The target was a bacterial DUF433 domain-containing protein.

Target sequence: MNNSIVTIDPDIQSGIPVFTGTRVPIKSFFDYISTGESIETYLQDYPYVNKEQIYSLIAFLGNWFEKSTHTFLNENPA

Starting minibinder: SAAAARAEAEELARLYREIGPRLEARHARGEVSPRLVRIFRLQRILVNVLRRDPEEFRETIREYRDAAERYLDFLR

The predicted pose of the binder on its target:
Amino acid sequence: MNNSIVTIDPDIQSGIPVFTGTRVPIKSFFDYISTGESIETYLQDYPYVNKEQIYSLIAFLGNWFEKSTHTFLNENPA
Amino acid sequence: SAAAARAEAEELARLYREIGPRLEARHARGEVSPRLVRIFRLQRILVNVLRRDPEEFRETIREYRDAAERYLDFLR
């Protein structure tokens, strides 16, 4: 599932997670949206990344967040 | 409908805006795990992405709303 969206390979960006089929770190997408930029602006600046990869990442994280929230909320604060 | 999807997305944004300060206050007091706070902050950022295309993300918006309800239950 995550390998179709994100690749972690020591030979690509020193193991930083990238969009599969690219050398573009997924962090770059989060940097853009955290400053208020649109997906459209991101795709103009990173044309090797496609819209379907971004939509799949967001959907995957939504499903993962929903399933994982219970575990994290019950964790010791430490 | 498009209007309904937009309304769901805007309600989601209001929920995450309500949760944020309360969760951060708990974090400042050491009452929640740092991992939970990092996940919440990512979710809050991603809500703005969902709001830009609510029809495409309608199921994801509902999943984020389910997570929001769990945060609110925790904060009670």

All structures and binding outcomes here were computed, and none was measured.

## Variant 1: L36Y/L46F

Both swaps put aromatic rings on the binder's second helix, where Leu36 lay against target Phe72 and Leu73, and Leu46 against target Leu61. The pair rendered the binder less potent in prediction, so the starting design remained the reference. The variant could not be placed reliably on the target, leaving no contacts to explain the loss.

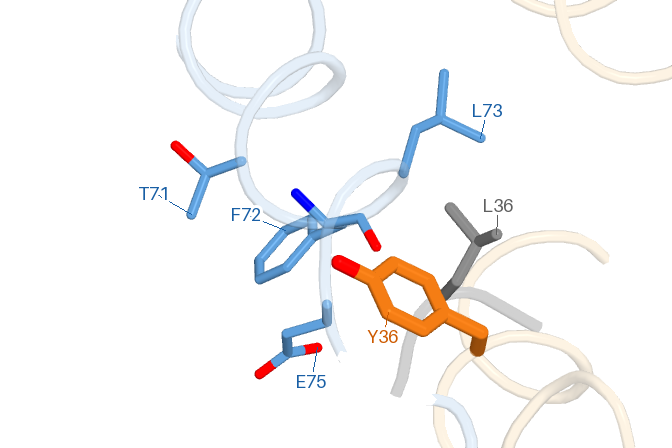
L36Y laid onto the reference pose, with the old side chain gray, the new one orange, and target Thr71, Phe72, Leu73 and Glu75 blue. Here and below, any dashes link polar atoms that lie close in one sampled model; the discussion ignores those that don't recur across predictions.

## Variant 2: L36W/L50V

Binder Leu36, beside target Phe72 and Leu73, became tryptophan, while Leu50, which only grazed target Ile58, shrank to valine. When it came to this pair, predicted binding stayed about where it was, and the reference stood. The pose was uncertain, but the result argued against a simple ban on large rings at position 36.

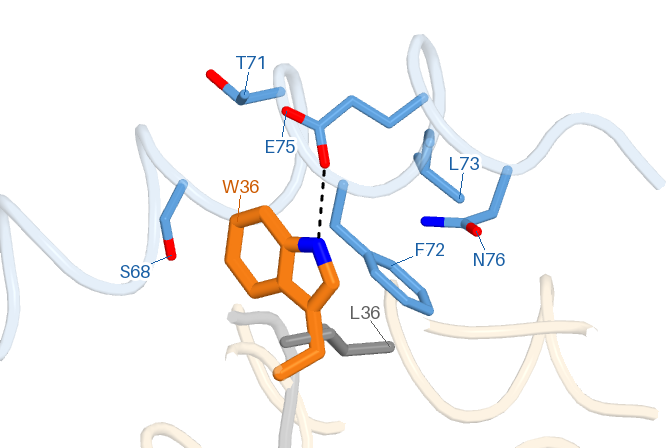
L36W with target Ser68, Thr71, Phe72, Leu73, Glu75 and Asn76.

## Variant 3: E63S/A67Y

On the binder's third helix, Glu63 rested on target Gly62 and Asn63 and hydrogen-bonded to the latter's backbone, while Ala67 just reached target Thr69. For serine and tyrosine in their places, the predicted call was reduced binding. No dependable complex emerged. Serine may have been too short to reach that backbone, or tyrosine too large for alanine's space.

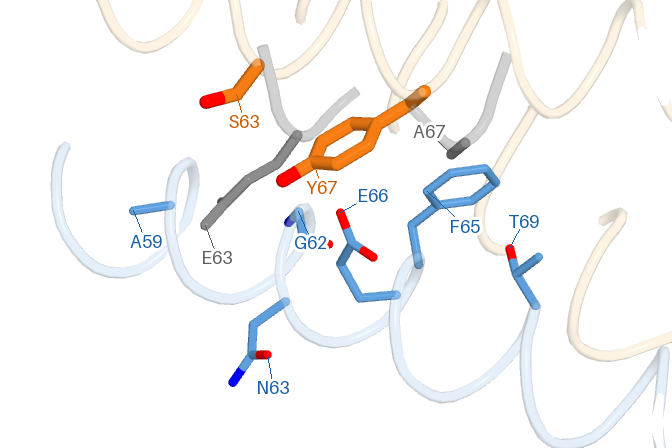
E63S/A67Y with target Ala59, Gly62, Asn63, Phe65, Glu66 and Thr69.

## Variant 4: A67G/Y71K

These swaps removed the methyl of binder Ala67, near target Thr69, and the ring of binder Tyr71, which leaned on target Leu73. They left the binder weaker in the model. With no trustworthy pose, I could only suspect that glycine loosened the third helix or that lysine made a poor partner for leucine.

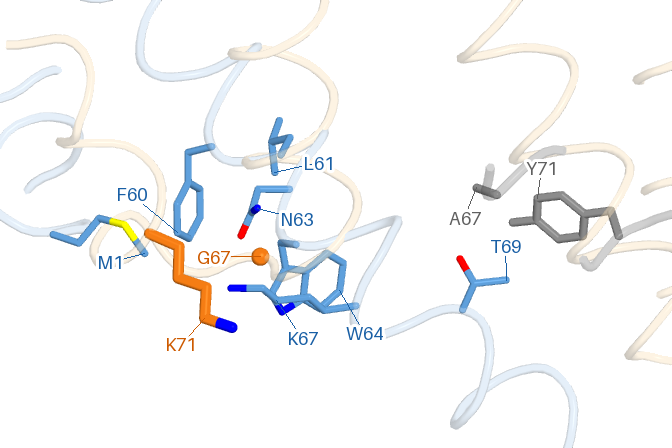
A67G/Y71K laid onto the reference pose, with target residues including Leu61, Asn63, Trp64, Lys67 and Thr69.

## Variant 5: L46W/V49W

Two tryptophans went in a turn apart on the second helix, where binder Leu46 met target Leu61 and binder Val49 met target Ile33 and Ile39. Here, computed binding got worse. The binding mode was unresolved, though two indoles could plausibly have crowded a patch that had held compact aliphatic side chains.

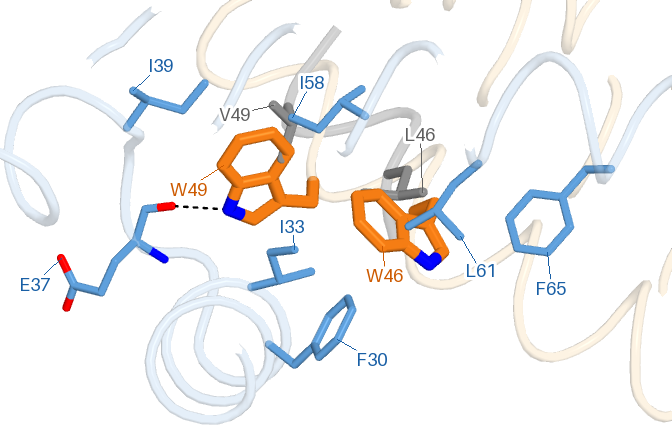
L46W/V49W with target Phe30, Ile33, Ile39, Ile58, Leu61 and Phe65.

## Variant 6: Q43M/D53F

Two polar binder residues turned hydrophobic: Gln43, which lay on target Phe65, and the loop residue Asp53, which hydrogen-bonded to target Tyr55. The prediction was reduced binding. There was no convincing pose to inspect. Phenylalanine could not have kept aspartate's hydrogen bond, but I could not separate that cost from any effect of the methionine.

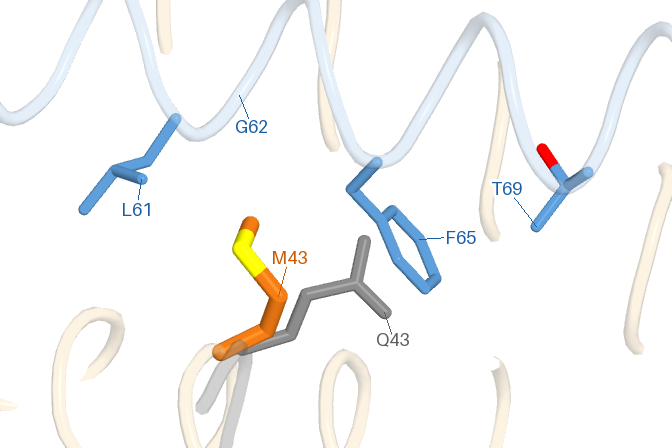
Q43M with target Leu61, Gly62, Phe65 and Thr69.

## Variant 7: L36I/F57Y

Binder Leu36, against target Phe72 and Leu73, became its beta-branched isomer, and Phe57, against target Tyr55 and Ile58, gained a hydroxyl. The swaps made the binder less potent by prediction. Its placement was doubtful, so the cause stayed open. One possibility was the cost of burying a hydroxyl in a largely nonpolar contact.

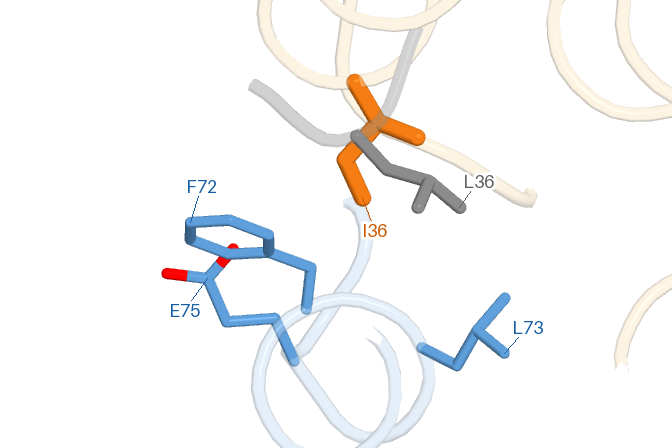
L36I laid onto the reference pose, with target Phe72, Leu73 and Glu75.

## Variant 8: L36Y/Y64G

Tyrosine again replaced binder Leu36 beside target Phe72 and Leu73, and binder Tyr64, which covered target Gly62, became glycine. With this combination, modelled binding got worse. Again the complex was ill defined. A target glycine leaves room for a ring to lie close, so removing Tyr64 may have opened a gap, although L36Y could also have contributed.

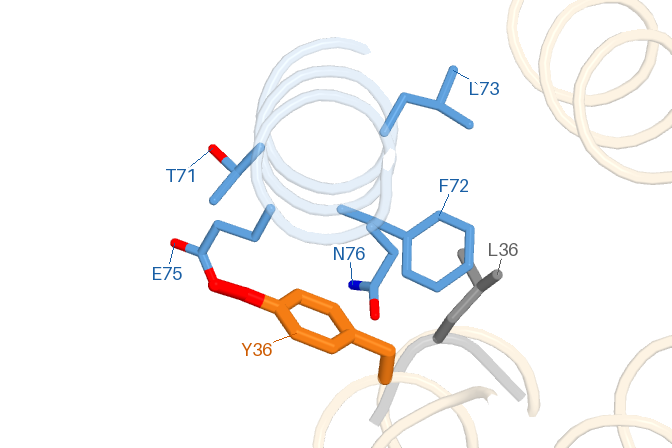
L36Y with target Thr71, Phe72, Leu73, Glu75 and Asn76.

## Variant 9: I39L/E63Q

Binder Ile39 sat among target Trp64, Phe65 and Phe72, and binder Glu63 touched target Gly62 and Asn63. For leucine and glutamine there, the predicted call was greatly enhanced binding, and this variant became the reference.

Leu39 kept the aromatic partners and also reached target Ser68 and Thr69. Gln63 kept the old contacts, including the hydrogen bond to the Asn63 backbone, and added target Glu66. Nearby, binder Ala67 settled onto target Thr69, and binder Arg70 onto target His70. Leucine's shape may have fitted the target helix better, and a neutral amide probably sat more easily beside Glu66 than an acid, but neither swap was tested alone.

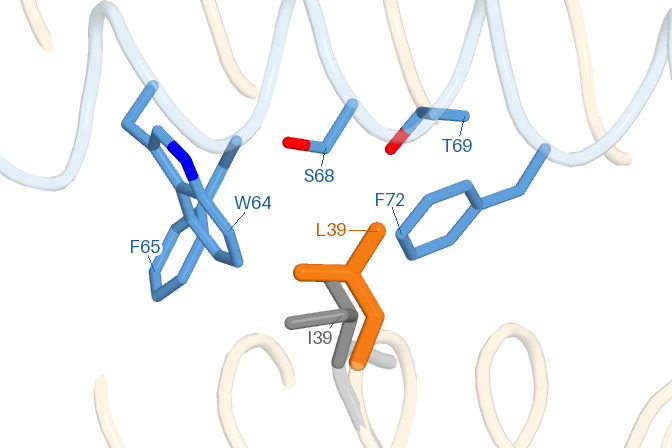
I39L with target Trp64, Phe65, Ser68, Thr69 and Phe72.

## Variant 10: I45R/D66S

In the new reference, binder Ile45 pressed on target Ile33 and Ser34, and binder Asp66 lay near the like-charged target Glu66. Arginine and serine rendered the binder far less potent in the calculation. No credible pose remained. My inference was that placing a charge against Ile33 cost more than any relief of repulsion could repay.

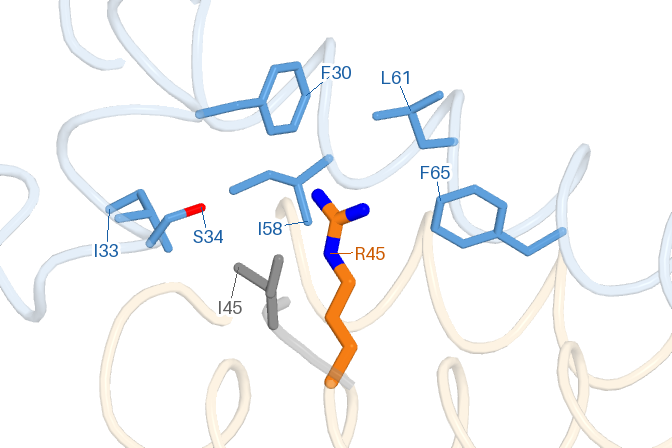
I45R laid onto the reference pose, with target residues including Phe30, Ile33 and Ser34.

## Variant 11: R35M/Q43W

Binder Arg35 lay along target Phe72 and formed a salt bridge with Glu75, while binder Gln43 touched target Phe65. When these became methionine and tryptophan, predicted binding got worse.

Met35 lost the salt bridge and only brushed Phe72. Trp43 reached target Trp64 as well as Phe65, but binder Leu39 lost target Phe65, Ser68 and Thr69. The indole may have gained its place at its neighbour's expense, and new hydrogen bonds from binder Glu56 and Tyr64 apparently did not compensate.

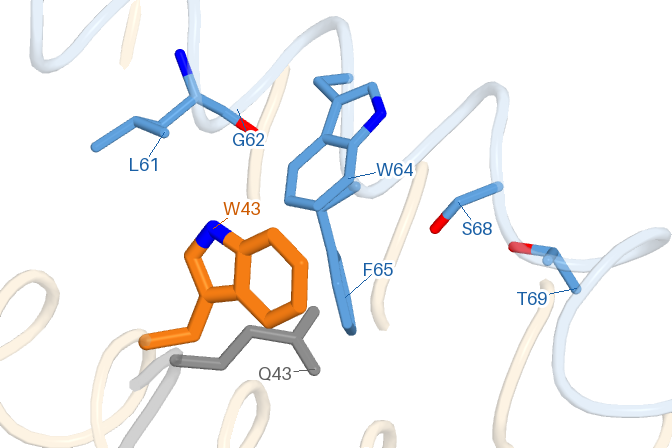
Q43W with target Leu61, Gly62, Trp64, Phe65, Ser68 and Thr69.

## Variant 12: R52F/D53T

At the end of the second helix, binder Arg52 rested on target Ser38, and its neighbour Asp53 hydrogen-bonded to target Tyr55. The computed verdict on phenylalanine and threonine there was reduced binding. Phe52 still met Ser38, and binder Leu46 picked up target Leu61, but Thr53 scarcely reached Tyr55. The missing hydrogen bond was a plausible cause, consistent with variant 6.

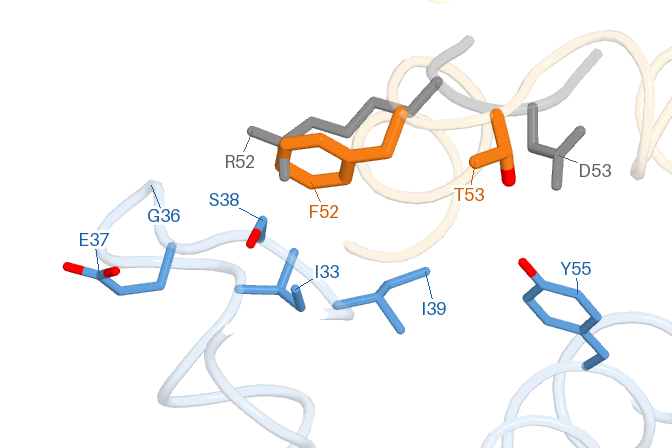
R52F/D53T with target Ile33, Gly36, Glu37, Ser38, Ile39 and Tyr55.

## Variant 13: R35E/L50G

This pair reversed the charge of binder Arg35, partner to target Phe72 and Glu75, and stripped the side chain from binder Leu50, at the edge of target Ile58. It made the binder a far weaker predicted partner. The model gave no reliable arrangement, so repulsion from Glu75 and a second helix destabilized by glycine both remained conjecture.

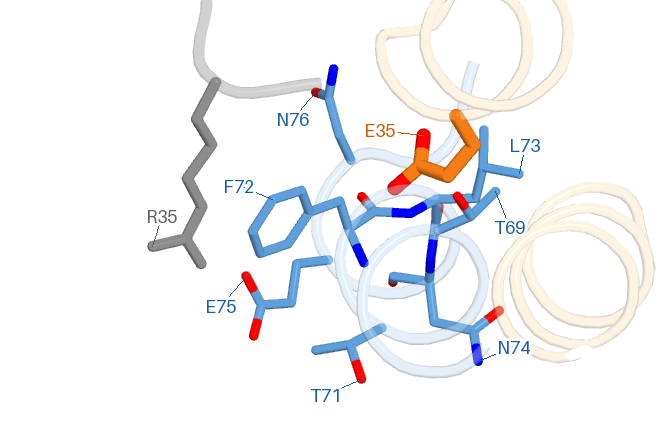
R35E laid onto the reference pose, with target residues including Phe72, Leu73 and Glu75.

## Variant 14: Q43H/A67V

Binder Gln43, on target Phe65, became histidine, and binder Ala67, on target Thr69, became valine. As for predicted binding, it got worse.

His43 held Phe65, and Val67 touched target Glu66 as well as Thr69. Binder Gln63, however, lost both Glu66 and its hydrogen bond to target Asn63, while binder Arg70 traded target His70 for a salt bridge with Glu66. Valine's bulk may have nudged the third helix, though histidine's share was unknown.

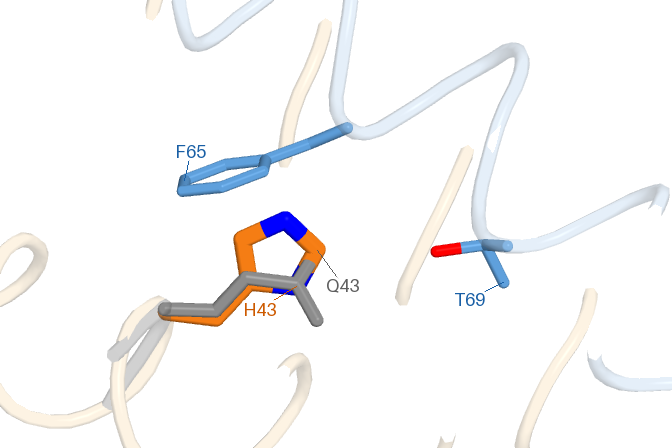
Q43H with target Phe65 and Thr69.

## Variant 15: L42M/F74R

Binder Leu42 contacted target Phe30 and Phe65, and Phe74, near the binder's C-terminus, contacted target Leu73 and Ala78. With methionine and arginine, the prediction was much stronger binding. This became the reference, carrying I39L/E63Q with it.

The pose shifted. Arg74 hydrogen-bonded to target Thr69, through both backbone and side chain, and to His70, against which it also lay. Met42 kept only Phe30. Binder Leu36 moved from target Phe72 to Phe65, Ser68 and Thr69, and binder Arg35 let go of Phe72 and Glu75, so that salt bridge was dispensable in this pose. The new hydrogen bonds may have anchored the shift, but methionine's flexibility could also have helped.

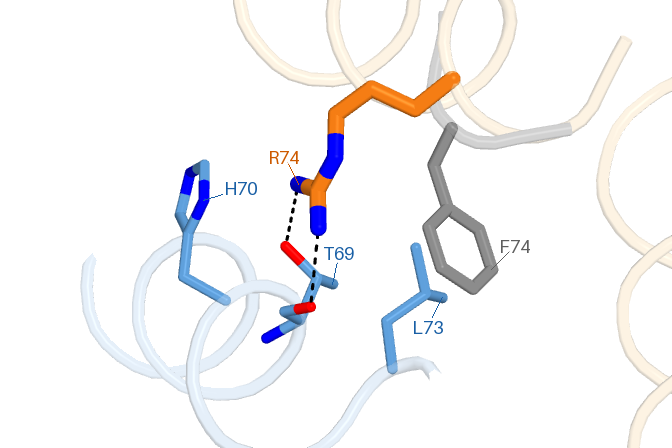
F74R with the old binder laid onto the new pose, beside target Thr69, His70 and Leu73.

## Variant 16: T60F/D66R

On the third helix, binder Thr60 only skimmed target Ile58 and Ala59, and binder Asp66 now had no consistent partner. Phenylalanine and arginine rendered the binder less potent in prediction, and neither was kept.

Phe60 reached target Tyr55, Ile58 and Ala59, while Arg66 found no steady contact. Despite some gains along the second helix, binder Phe57 lost Ile58, and target Thr69 lost both its contact with binder Leu36 and its side-chain hydrogen bond to Arg74. The added ring may have displaced better interactions than it made.

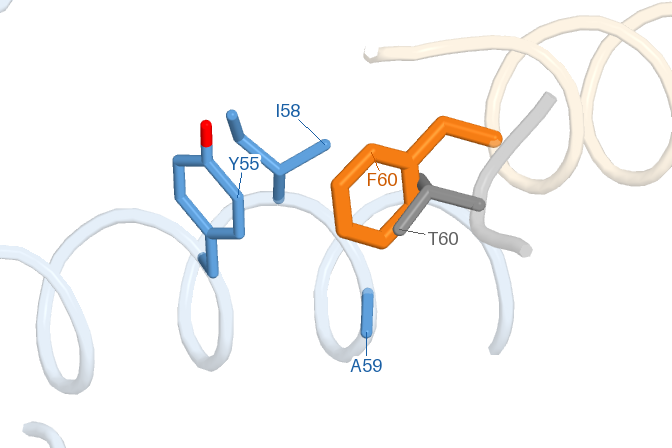
T60F with target Tyr55, Ile58 and Ala59.

## The design and its interface

The best design was variant 15, which carried I39L/L42M/E63Q/F74R and was predicted to bind far better than the start, with a confidently modelled interface.

Final sequence: SAAAARAEAEELARLYREIGPRLEARHARGEVSPRLVRLFRMQRILVNVLRRDPEEFRETIRQYRDAAERYLDRLR

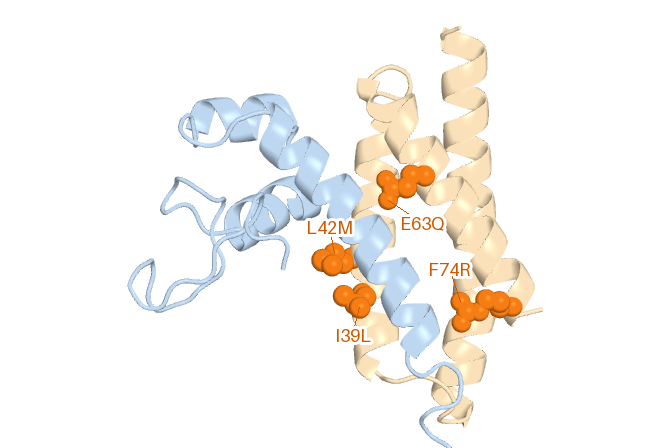
The whole final complex, with the target pale blue, the binder pale orange and the I39L/L42M/E63Q/F74R side chains as orange spheres.

The predictions favored a largely aliphatic face on the binder's second helix. Leu36 and Leu39, with Phe40 and Gln43, gathered around target Phe65, while Met42, Ile45, Leu46 and Val49 covered the target patch formed by Phe30, Ile33, Ile39 and Leu61. The third helix supplied rings: Phe57 against target Ile39, Tyr55 and Ile58, Tyr64 over target Ile58 and Gly62, and Tyr71 against target Phe65, Thr69 and Leu73.

Around that core, they favored long polar side chains. Binder Arg52 and Gln63 hydrogen-bonded to the target backbone at Gly36 and Ala59 respectively. Binder Glu56 paired with target Tyr55, Arg70 with target Glu66, and Arg74 with target Thr69 and His70.

Because swaps always came in pairs, the cautions were tentative. The predictions disfavored variants with larger rings at binder positions 43, 46, 49 or 60, a charge at 45, glycine in the helices, or replacements for Arg35, Asp53 or Ala67. They favored medium-sized hydrophobic side chains at 39 and 42, together with a neutral amide at 63 and a long hydrogen-bond donor at 74.